Researcher: The target is a putative pterin-4-alpha-carbinolamine dehydratase from Pontibacillus: MSTLSQTEIKQKHEDIPQWEVKDEVEIERVYTFAQYKDGLEFVQQIGTIADEKDHHPSIRLEYKEVIVALTSHDVGGLTNRDFDLAQRFDEVYENRK

The starting binder is a nanobody: QVQLQESGGGLVQPGGSLRLSCAASGFKFKLYPMSWVRQAPGEGREWVSYISDNGTVTYYADSVKGRFTIARDNVKNTLYLLMDSLKSDDTAVYYCARAFHLRRSGRIVLEFDVWGQGTQVTVSS

Co-folded model of the target and the binder:
């Protein structure tokens, strides 16, 4: 498995436009919430998904935000796994109550 | 083609009311927080109000709090600014902006990546 090209990253980014691509090696998104406990619940949901996919983000839980970052450390850059997981996390956020 | 288009500006007397609209197209409007930002003659842009993607969280600049109301209709892909008790200081071009949150230098900041053309609001007797 190899890192995605710049062209491939731009194409994949179209599916997750609220994520920032950092230095072509990492993607990061800030999710916002009305209450701390809503962010905590989101962390639990995305952590479960990460375990199921055997691919894990960096997660920072703040008072009303959750910051999620993804990269493929085994290849030193971005792969399809990063973008696929980001899409799943976005779906969880979209369906929050 | 991602676009935001404001309307509803005009001339109004002090104490009057006005409703601005912003039509969004070319993107999934319901997924994005939105803001109104204004620019008075000879001034920089001043953030006015924010609304979360699902409409449950709103914020206002101190200068407009209690007088302005931000709202959105995610079915019609439209953002609104209801302005009451207008003052001469409210005279400005009002812009609709698509917002997103970023992490910069360890802090969460609000950034705007799509802007409308603006609509003029003039408060004059």
């Amino acid at each position: 498995m190899s890192t995605l090209s710049q062209t491939e990253i731009k194409q994949k980014h179209e599916d997750i436009p609220q994520w920032e691509v950092k230095d072509e090696v990492e993607i990061e998104r800030v999710y916002t919430f009305a209450q701390y406990k809503d962010g905590l619940e989101f962390v639990q949901q995305i952590g479960t998904i990460a375990d199921e996919k055997d691919h894990h983000p960096s997660i920072r839980l703040e008072y009303k935000e959750v910051i999620v970052a993804l990269t493929s450390h085994d290849v030193g850059g971005l792969t399809n796994r990063d973008f696929d997981l980001a899409q799943r996390f976005d779906e969880v956020y979209e369906n929050r109550k | 083609q991602v676009q935001l288009q404001e309307s509803g500006g005009g001339l109004v007397q002090p104490g009057g009311s006005l409703r601005l609209s912003c039509a969004a197209s070319g993107f999934k409007f319901k997924l994005y927080p939105m803001s109104w930002v204004r620019q008075a003659p000879g001034e920089g842009r001043e953030w006015v109000s924010y609304i979360s993607d699902n409409g449950t969280v709103t914020y206002y600049a101190d200068s407009v709090k209690g007088r302005f109301t931000i709202a959105r209709d995610n079915v019609k892909n439209t953002l609104y600014l209801l302005m009451d008790s207008l003052k001469s200081d409210d005279t400005a071009v009002y812009y609709c902006a698509r917002a997103f949150h970023l992490r910069r230098s360890g802090r969460i900041v609000l950034e705007f990546d799509v802007w409308g053309q603006g609509t003029q609001v003039t408060v004059s007797s």

Where do they meet?

Modeller: The site spans target strands carrying E20, V30, T32 and I67, loop residues including Q18, and a helix bearing Y93 and E94. Numbering is sequential along each chain, with no antibody scheme. Every structure and binding effect here is predicted; none is measured.

Researcher: Is Y32→G + R104→S expected to enhance or reduce the starting binder's affinity?

Modeller: It is expected to reduce it greatly, so the start remains the running best. In CDR1, Y32 rests against target Q18, which glycine hardly reaches. In CDR3, serine gives up R104's salt bridge to target E20. A backbone hydrogen bond to Q18 also shifts from binder L31 to A99. Either replacement could contribute to the loss.

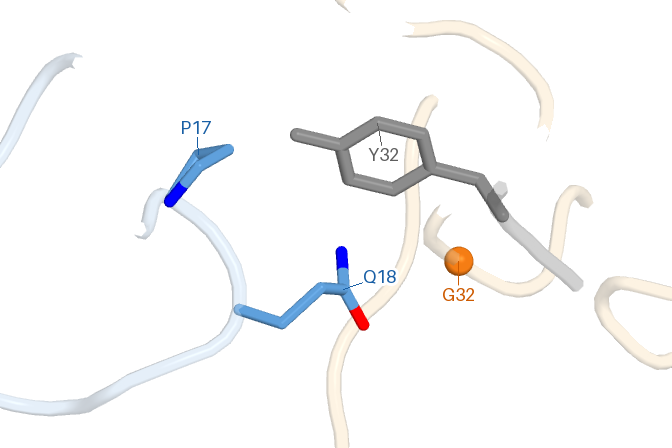
Y32→G beside target P17 and Q18, with the old side chain gray, the new one orange and target residues blue. Each close-up shows one of several predicted models, with close polar atoms joined by dashes; the text goes by what most predictions agree on, which may be fewer bonds.

Researcher: Would L102→M + R103→G strengthen the binder's grip?

Modeller: No, the predicted grip is far weaker. In CDR3, R103 pairs with target E28 and leans on I67, and glycine has no side chain for either job. The variant has no reliable modelled pose, so methionine's part is unclear.

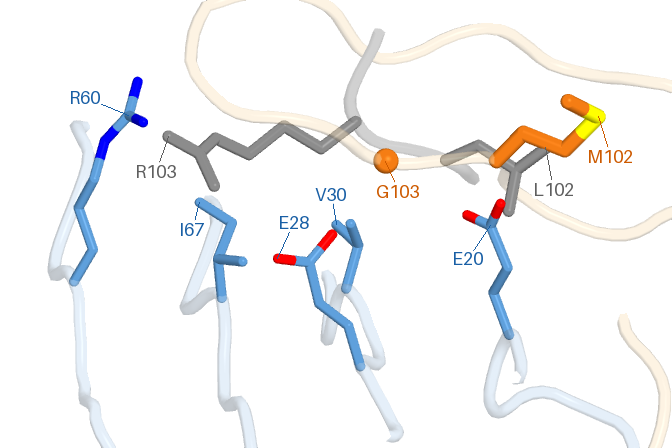
L102→M + R103→G near target E20, E28, V30, R60 and I67.

Researcher: Does L102→R weaken or strengthen binding?

Modeller: It strengthens predicted binding greatly and becomes the running best. Leucine only grazes target E20 and V30. Arginine lies against E20 and donates a hydrogen bond to the target backbone at Q18. Its long reach and positive, polar tip probably suit this acidic spot.

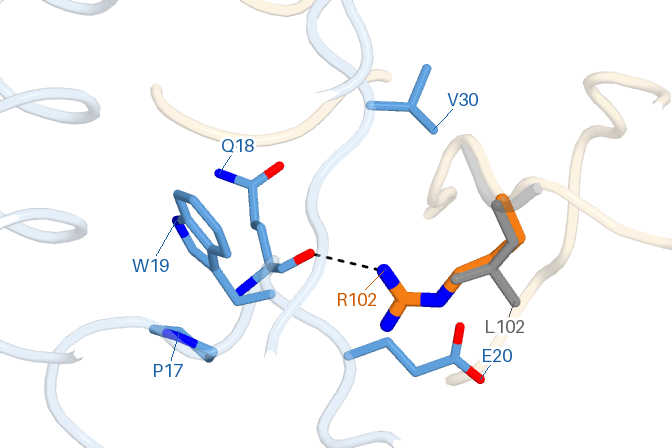
L102→R among target P17, Q18, W19, E20 and V30.

Researcher: In your view, is Y32→N + Y50→T a gain or a loss?

Modeller: Seemingly neither; it is a predicted wash and is not kept. N32 hydrogen-bonds to target Q18 where tyrosine rested against it, while T50 in CDR2 gives up a marginal contact with target T32. Binder N54 and V57 gain contacts with target R96 and F33, respectively. These exchanges may offset each other.

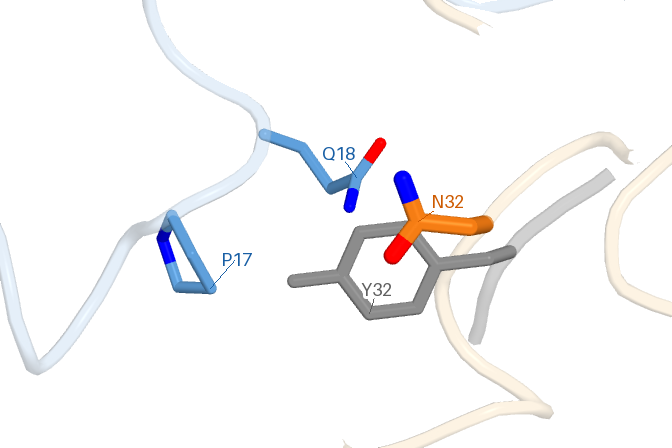
Y32→N beside target P17 and Q18.

Researcher: Is D53→Y + F100→L worse at binding than the running best?

Modeller: Yes, it is predicted to be worse. In CDR2, position 53 trades a salt bridge with target R96 for ring contacts with Y93 and E94. In CDR3, leucine loses most of F100's contact with target Q18. Binder CDR1 contacts also shift toward target D15 and P17. Losing either the charge or the phenyl ring could be responsible.

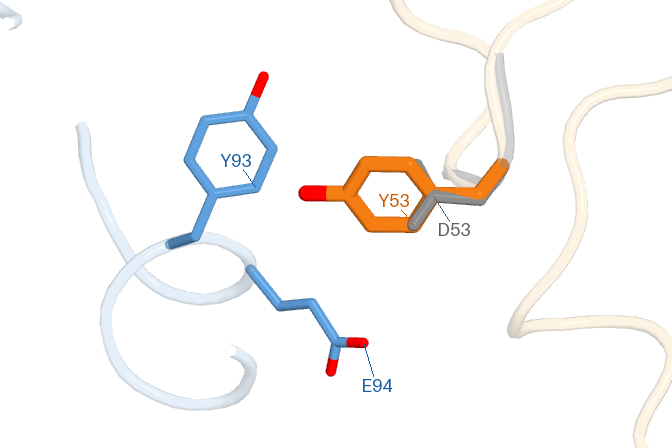
D53→Y near target Y93 and E94, with the old binder laid onto the new pose.

Researcher: Is L31→K expected to be affinity-enhancing or affinity-reducing?

Modeller: It is expected to be neither, so the running best stands. This CDR1 lysine meets target P17 and forms a salt bridge with E94, which leucine simply lay against. The backbone hydrogen bond to target Q18 passes from binder position 31 to A99. Pairing charges means stripping water from them, which may cancel the benefit.

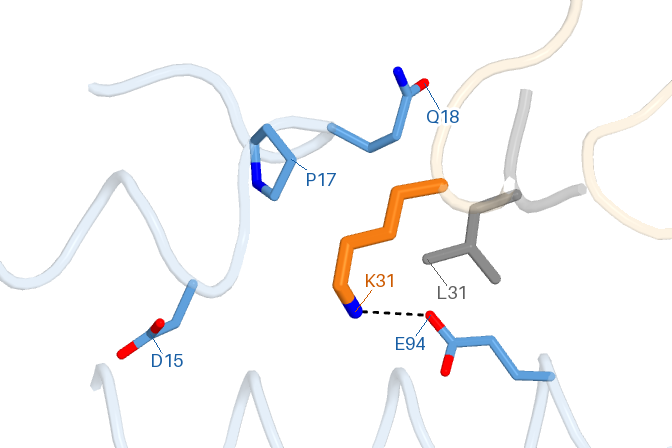
L31→K among target D15, P17, Q18 and E94.

Researcher: Would L31→K + H101→L strengthen the grip?

Modeller: Yes, modelled binding strengthens, and both replacements join R102 in the running best. K31 again reaches target P17 and E94, while binder D53 switches its salt bridge from target R96 to R29. In CDR3, L101 covers target V30 and T32, as histidine did. Since K31 alone is neutral, leucine seems to make the difference, at least alongside it, perhaps by better matching the methyl groups of that patch.

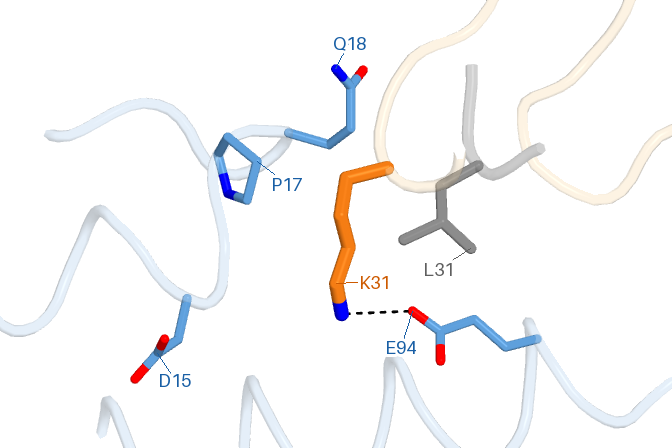
L31→K, one of the paired replacements, with target D15, P17, Q18 and E94.

Researcher: Does D53→K weaken or strengthen binding?

Modeller: It weakens predicted binding severely. Binder D53 pairs with target R29 and sits against Y93. Lysine would bring a positive charge toward that arginine, so repulsion is plausible, though the variant's pose is too uncertain to show it.

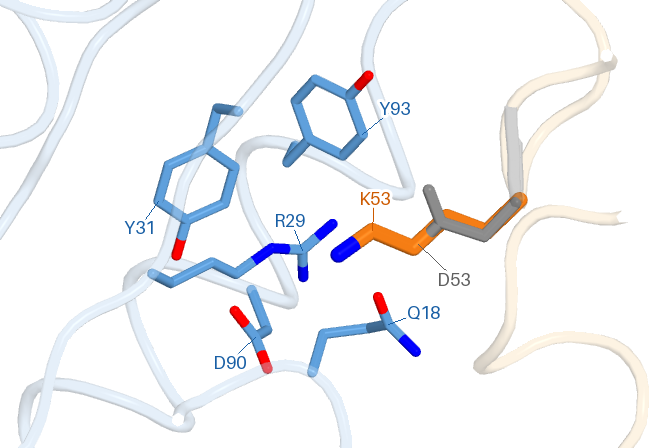
D53→K laid onto the earlier design's pose, near target Q18, R29, Y31, D90 and Y93.

Researcher: Do you read Y32→H + V57→I as a gain or a loss?

Modeller: A loss, by the prediction. H32 keeps the contact with target P17 and adds a hydrogen bond to Q18. In CDR2, I57 touches target T32 and F33, as valine does. However, binder N54 loses both its hydrogen bond and its packing with target Y93. That may be the cost, but it cannot be assigned to either replacement.

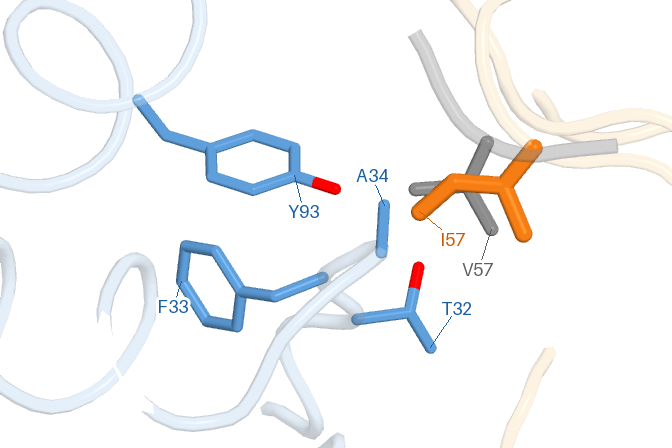
V57→I near target T32, F33, A34 and Y93.

Researcher: Is R104→H worse at binding than the running best?

Modeller: No, it is predicted to be about equivalent, and arginine stays. Histidine only brushes target E20, with which R104 forms a salt bridge. That bridge apparently adds little in this setting.

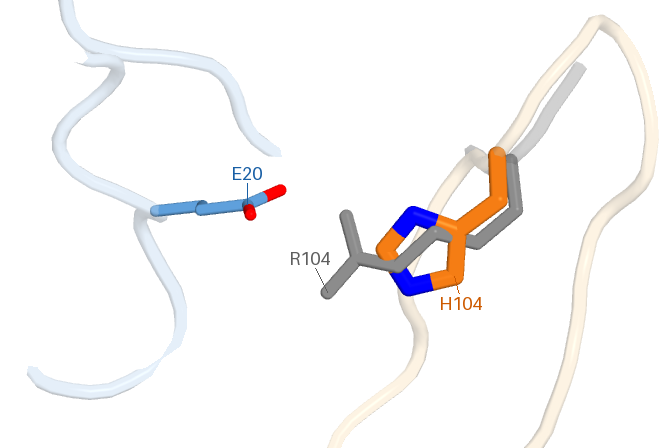
R104→H beside target E20.

Researcher: Should we expect K31→G to enhance or reduce affinity?

Modeller: It is expected to reduce it. Glycine keeps the backbone hydrogen bond to target Q18 but loses P17 and the salt bridge to E94, and binder N54 no longer rests on target Y93. Since leucine and lysine perform alike here, a substantial side chain probably matters more than charge.

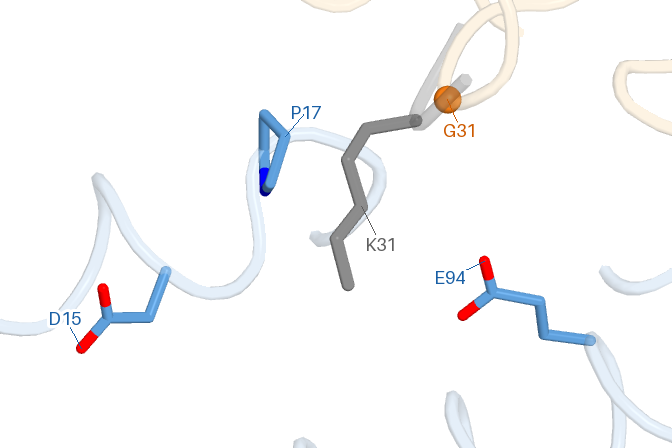
K31→G near target D15, P17 and E94.

Researcher: Would F100→Y tighten the binder's hold?

Modeller: No, predicted binding stays roughly where it was, and phenylalanine is retained. Either ring lies against target Q18, and the added hydroxyl finds no new partner on the target.

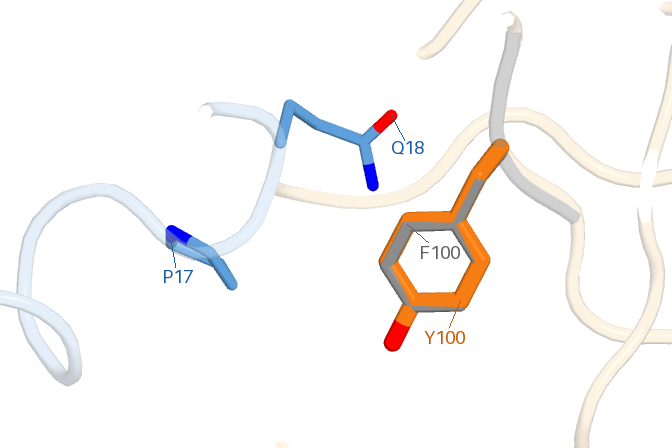
F100→Y beside target P17 and Q18.

Researcher: Does V57→N weaken or strengthen binding?

Modeller: It weakens computed binding. Asparagine still touches target F33 and gains a hydrogen bond to its backbone, but loses valine's contact with target T32. The new bond may not repay the cost of dehydrating an amide and giving up a compact, nonpolar fit.

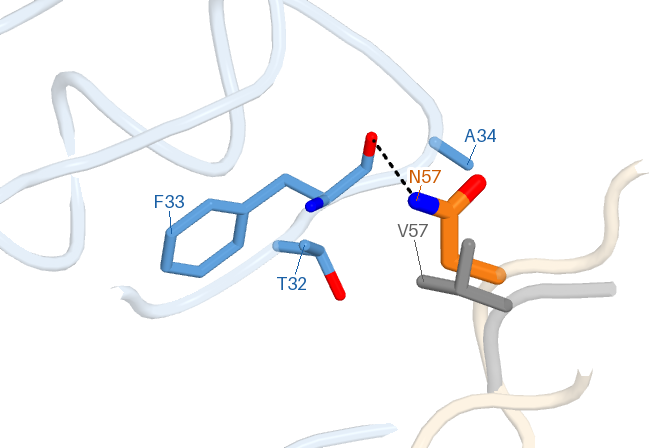
V57→N beside target T32, F33 and A34.

Researcher: Is P33→A a gain or a loss for binding, in your view?

Modeller: A predicted gain, and it becomes the running best. In CDR1, alanine loses most of proline's contact with target Q18, but the surroundings rearrange. Binder Y50 settles against target T32, and binder Y59 hydrogen-bonds to it. Binder K30 takes over the salt bridge to target E94 from K31, which also loses its backbone bond to Q18. Removing proline's rigid ring may let the binder seat itself better.

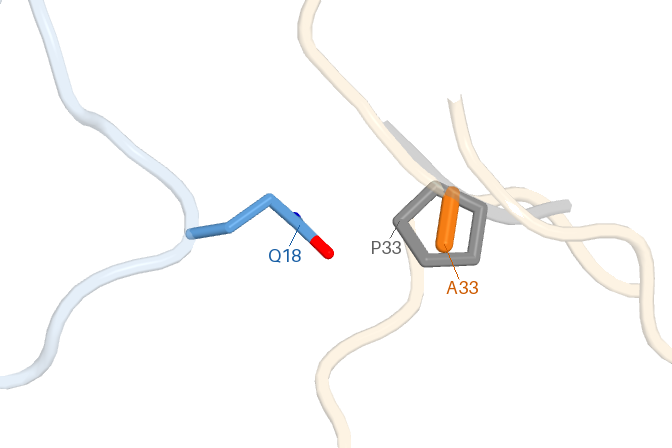
P33→A beside target Q18.

Researcher: Does Y32→W bind worse than the running best?

Modeller: Yes, it is modelled as worse. Tryptophan meets target P17 just as tyrosine does, but binder F100 comes away from target Q18, and the bridge to target E94 reverts from binder K30 to K31. The larger ring may disturb its neighbours.

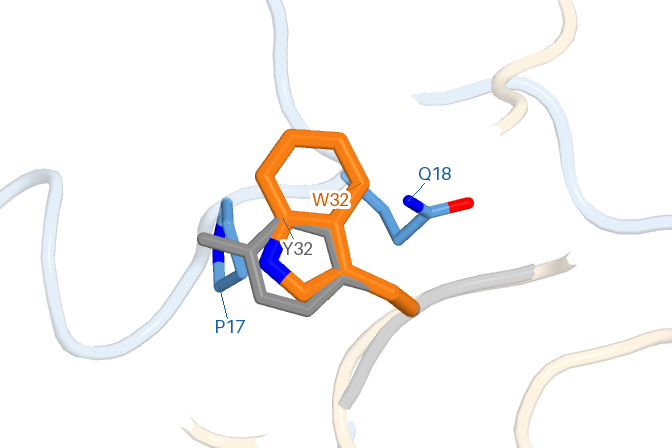
Y32→W beside target P17 and Q18.

Researcher: Is L101→G expected to raise or lower affinity?

Modeller: It is expected to lower it. Leucine covers target V30 and T32, whereas glycine scarcely reaches V30. Binder Y50 and Y59 rearrange their hydrogen bonding without making up the loss. Together with the histidine comparison, this suggests that the patch rewards nonpolar bulk.

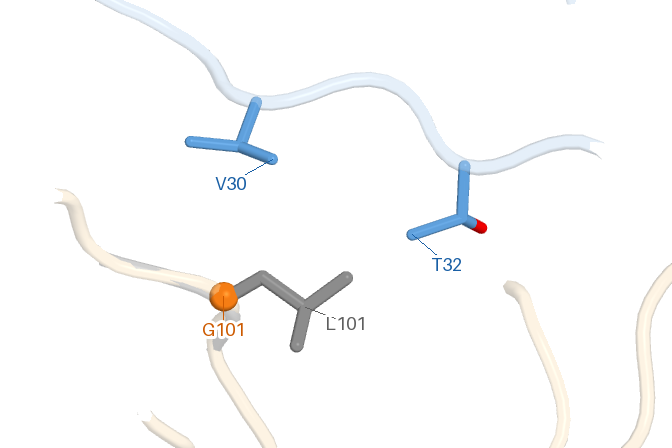
L101→G beside target V30 and T32.

Researcher: Would R103→H strengthen the grip on the target?

Modeller: No, computed binding is about unchanged, so arginine remains. Histidine keeps the contact with target I67 and avoids placing a full positive charge near target R60. Binder K30 loses its bridge to target E94, however, which might offset any relief.

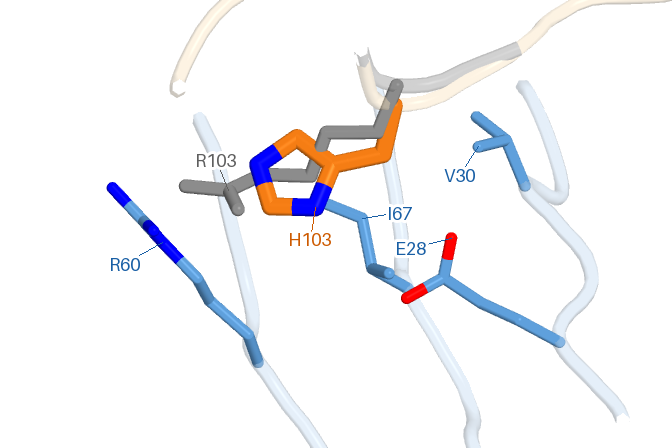
R103→H among target E28, V30, R60 and I67.

Researcher: Does S52→W weaken or strengthen binding?

Modeller: It weakens predicted binding sharply. This CDR2 serine lies just within reach of target T32 and Y93. Tryptophan presses against T32 and hydrogen-bonds to it, but binder Y50 loses its place there, and binder K28 and K30 lose their salt bridges to target D15 and E94. The bulky ring probably wedges other parts of the interface apart.

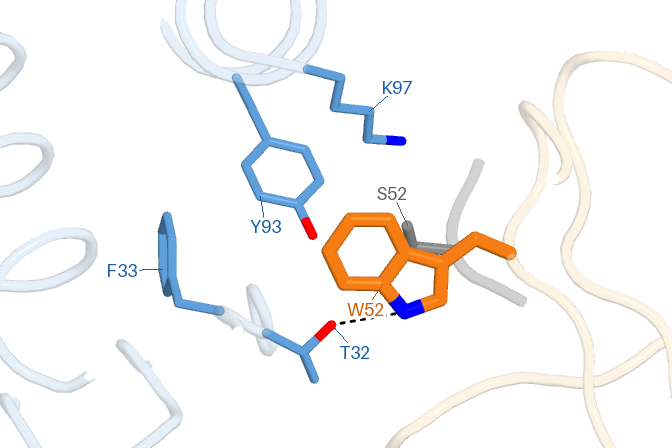
S52→W among target T32, F33, Y93 and K97.

Researcher: Would you call R103→Q a gain or a loss?

Modeller: Neither; predicted binding is level, and the replacement is not kept. Glutamine turns a like-charge encounter with target R60 into a hydrogen bond but gives up the contact with I67, seemingly an even trade.

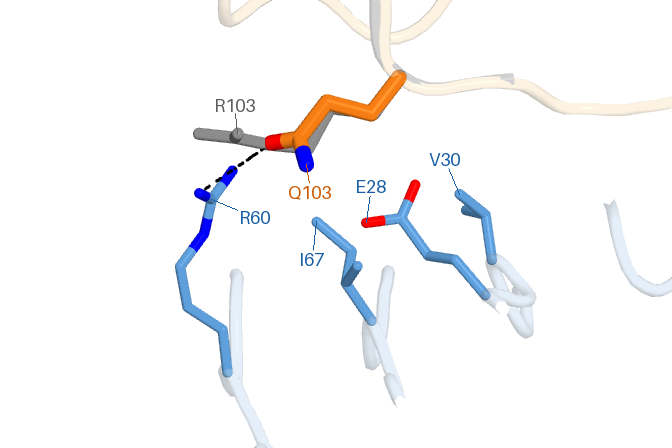
R103→Q among target E28, V30, R60 and I67.

Researcher: Which design comes out best overall?

Modeller: The one carrying L31→K + P33→A + H101→L + L102→R. It has a confidently modelled interface and is predicted to bind far better than the start: QVQLQESGGGLVQPGGSLRLSCAASGFKFKKYAMSWVRQAPGEGREWVSYISDNGTVTYYADSVKGRFTIARDNVKNTLYLLMDSLKSDDTAVYYCARAFLRRRSGRIVLEFDVWGQGTQVTVSS

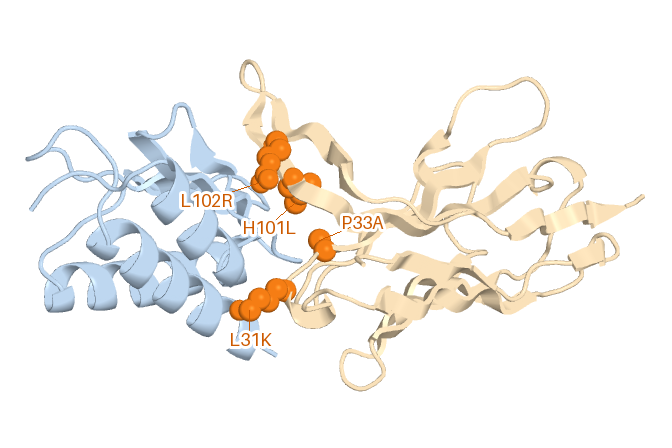
The whole final complex, with the target pale blue, the binder pale orange and side chains that differ from the start as orange spheres.

Researcher: What does this target want from a binder?

Modeller: In CDR3, the predictions favor arginine at 102, reaching target E20 and the Q18 backbone, and leucine at 101, covering target V30 and T32. Phenylalanine and tyrosine serve equally at binder position 100. Positions 103 and 104 each accept histidine, and 103 also accepts glutamine. Binder I108 contacts target V30, E65 and I67, but no variant tests it.

In CDR1, they favor a substantial side chain at 31 and alanine over proline at 33. In CDR2, they favor a small residue at 52, an acidic one at 53 facing target R29, and compact, nonpolar valine at 57.

They argue against glycine at binder positions 31 or 101, tryptophan at 32 or 52, and a positive charge at 53. An added hydrogen bond or salt bridge does not reliably improve predicted binding, so judge each replacement also by what its neighbours gain or lose.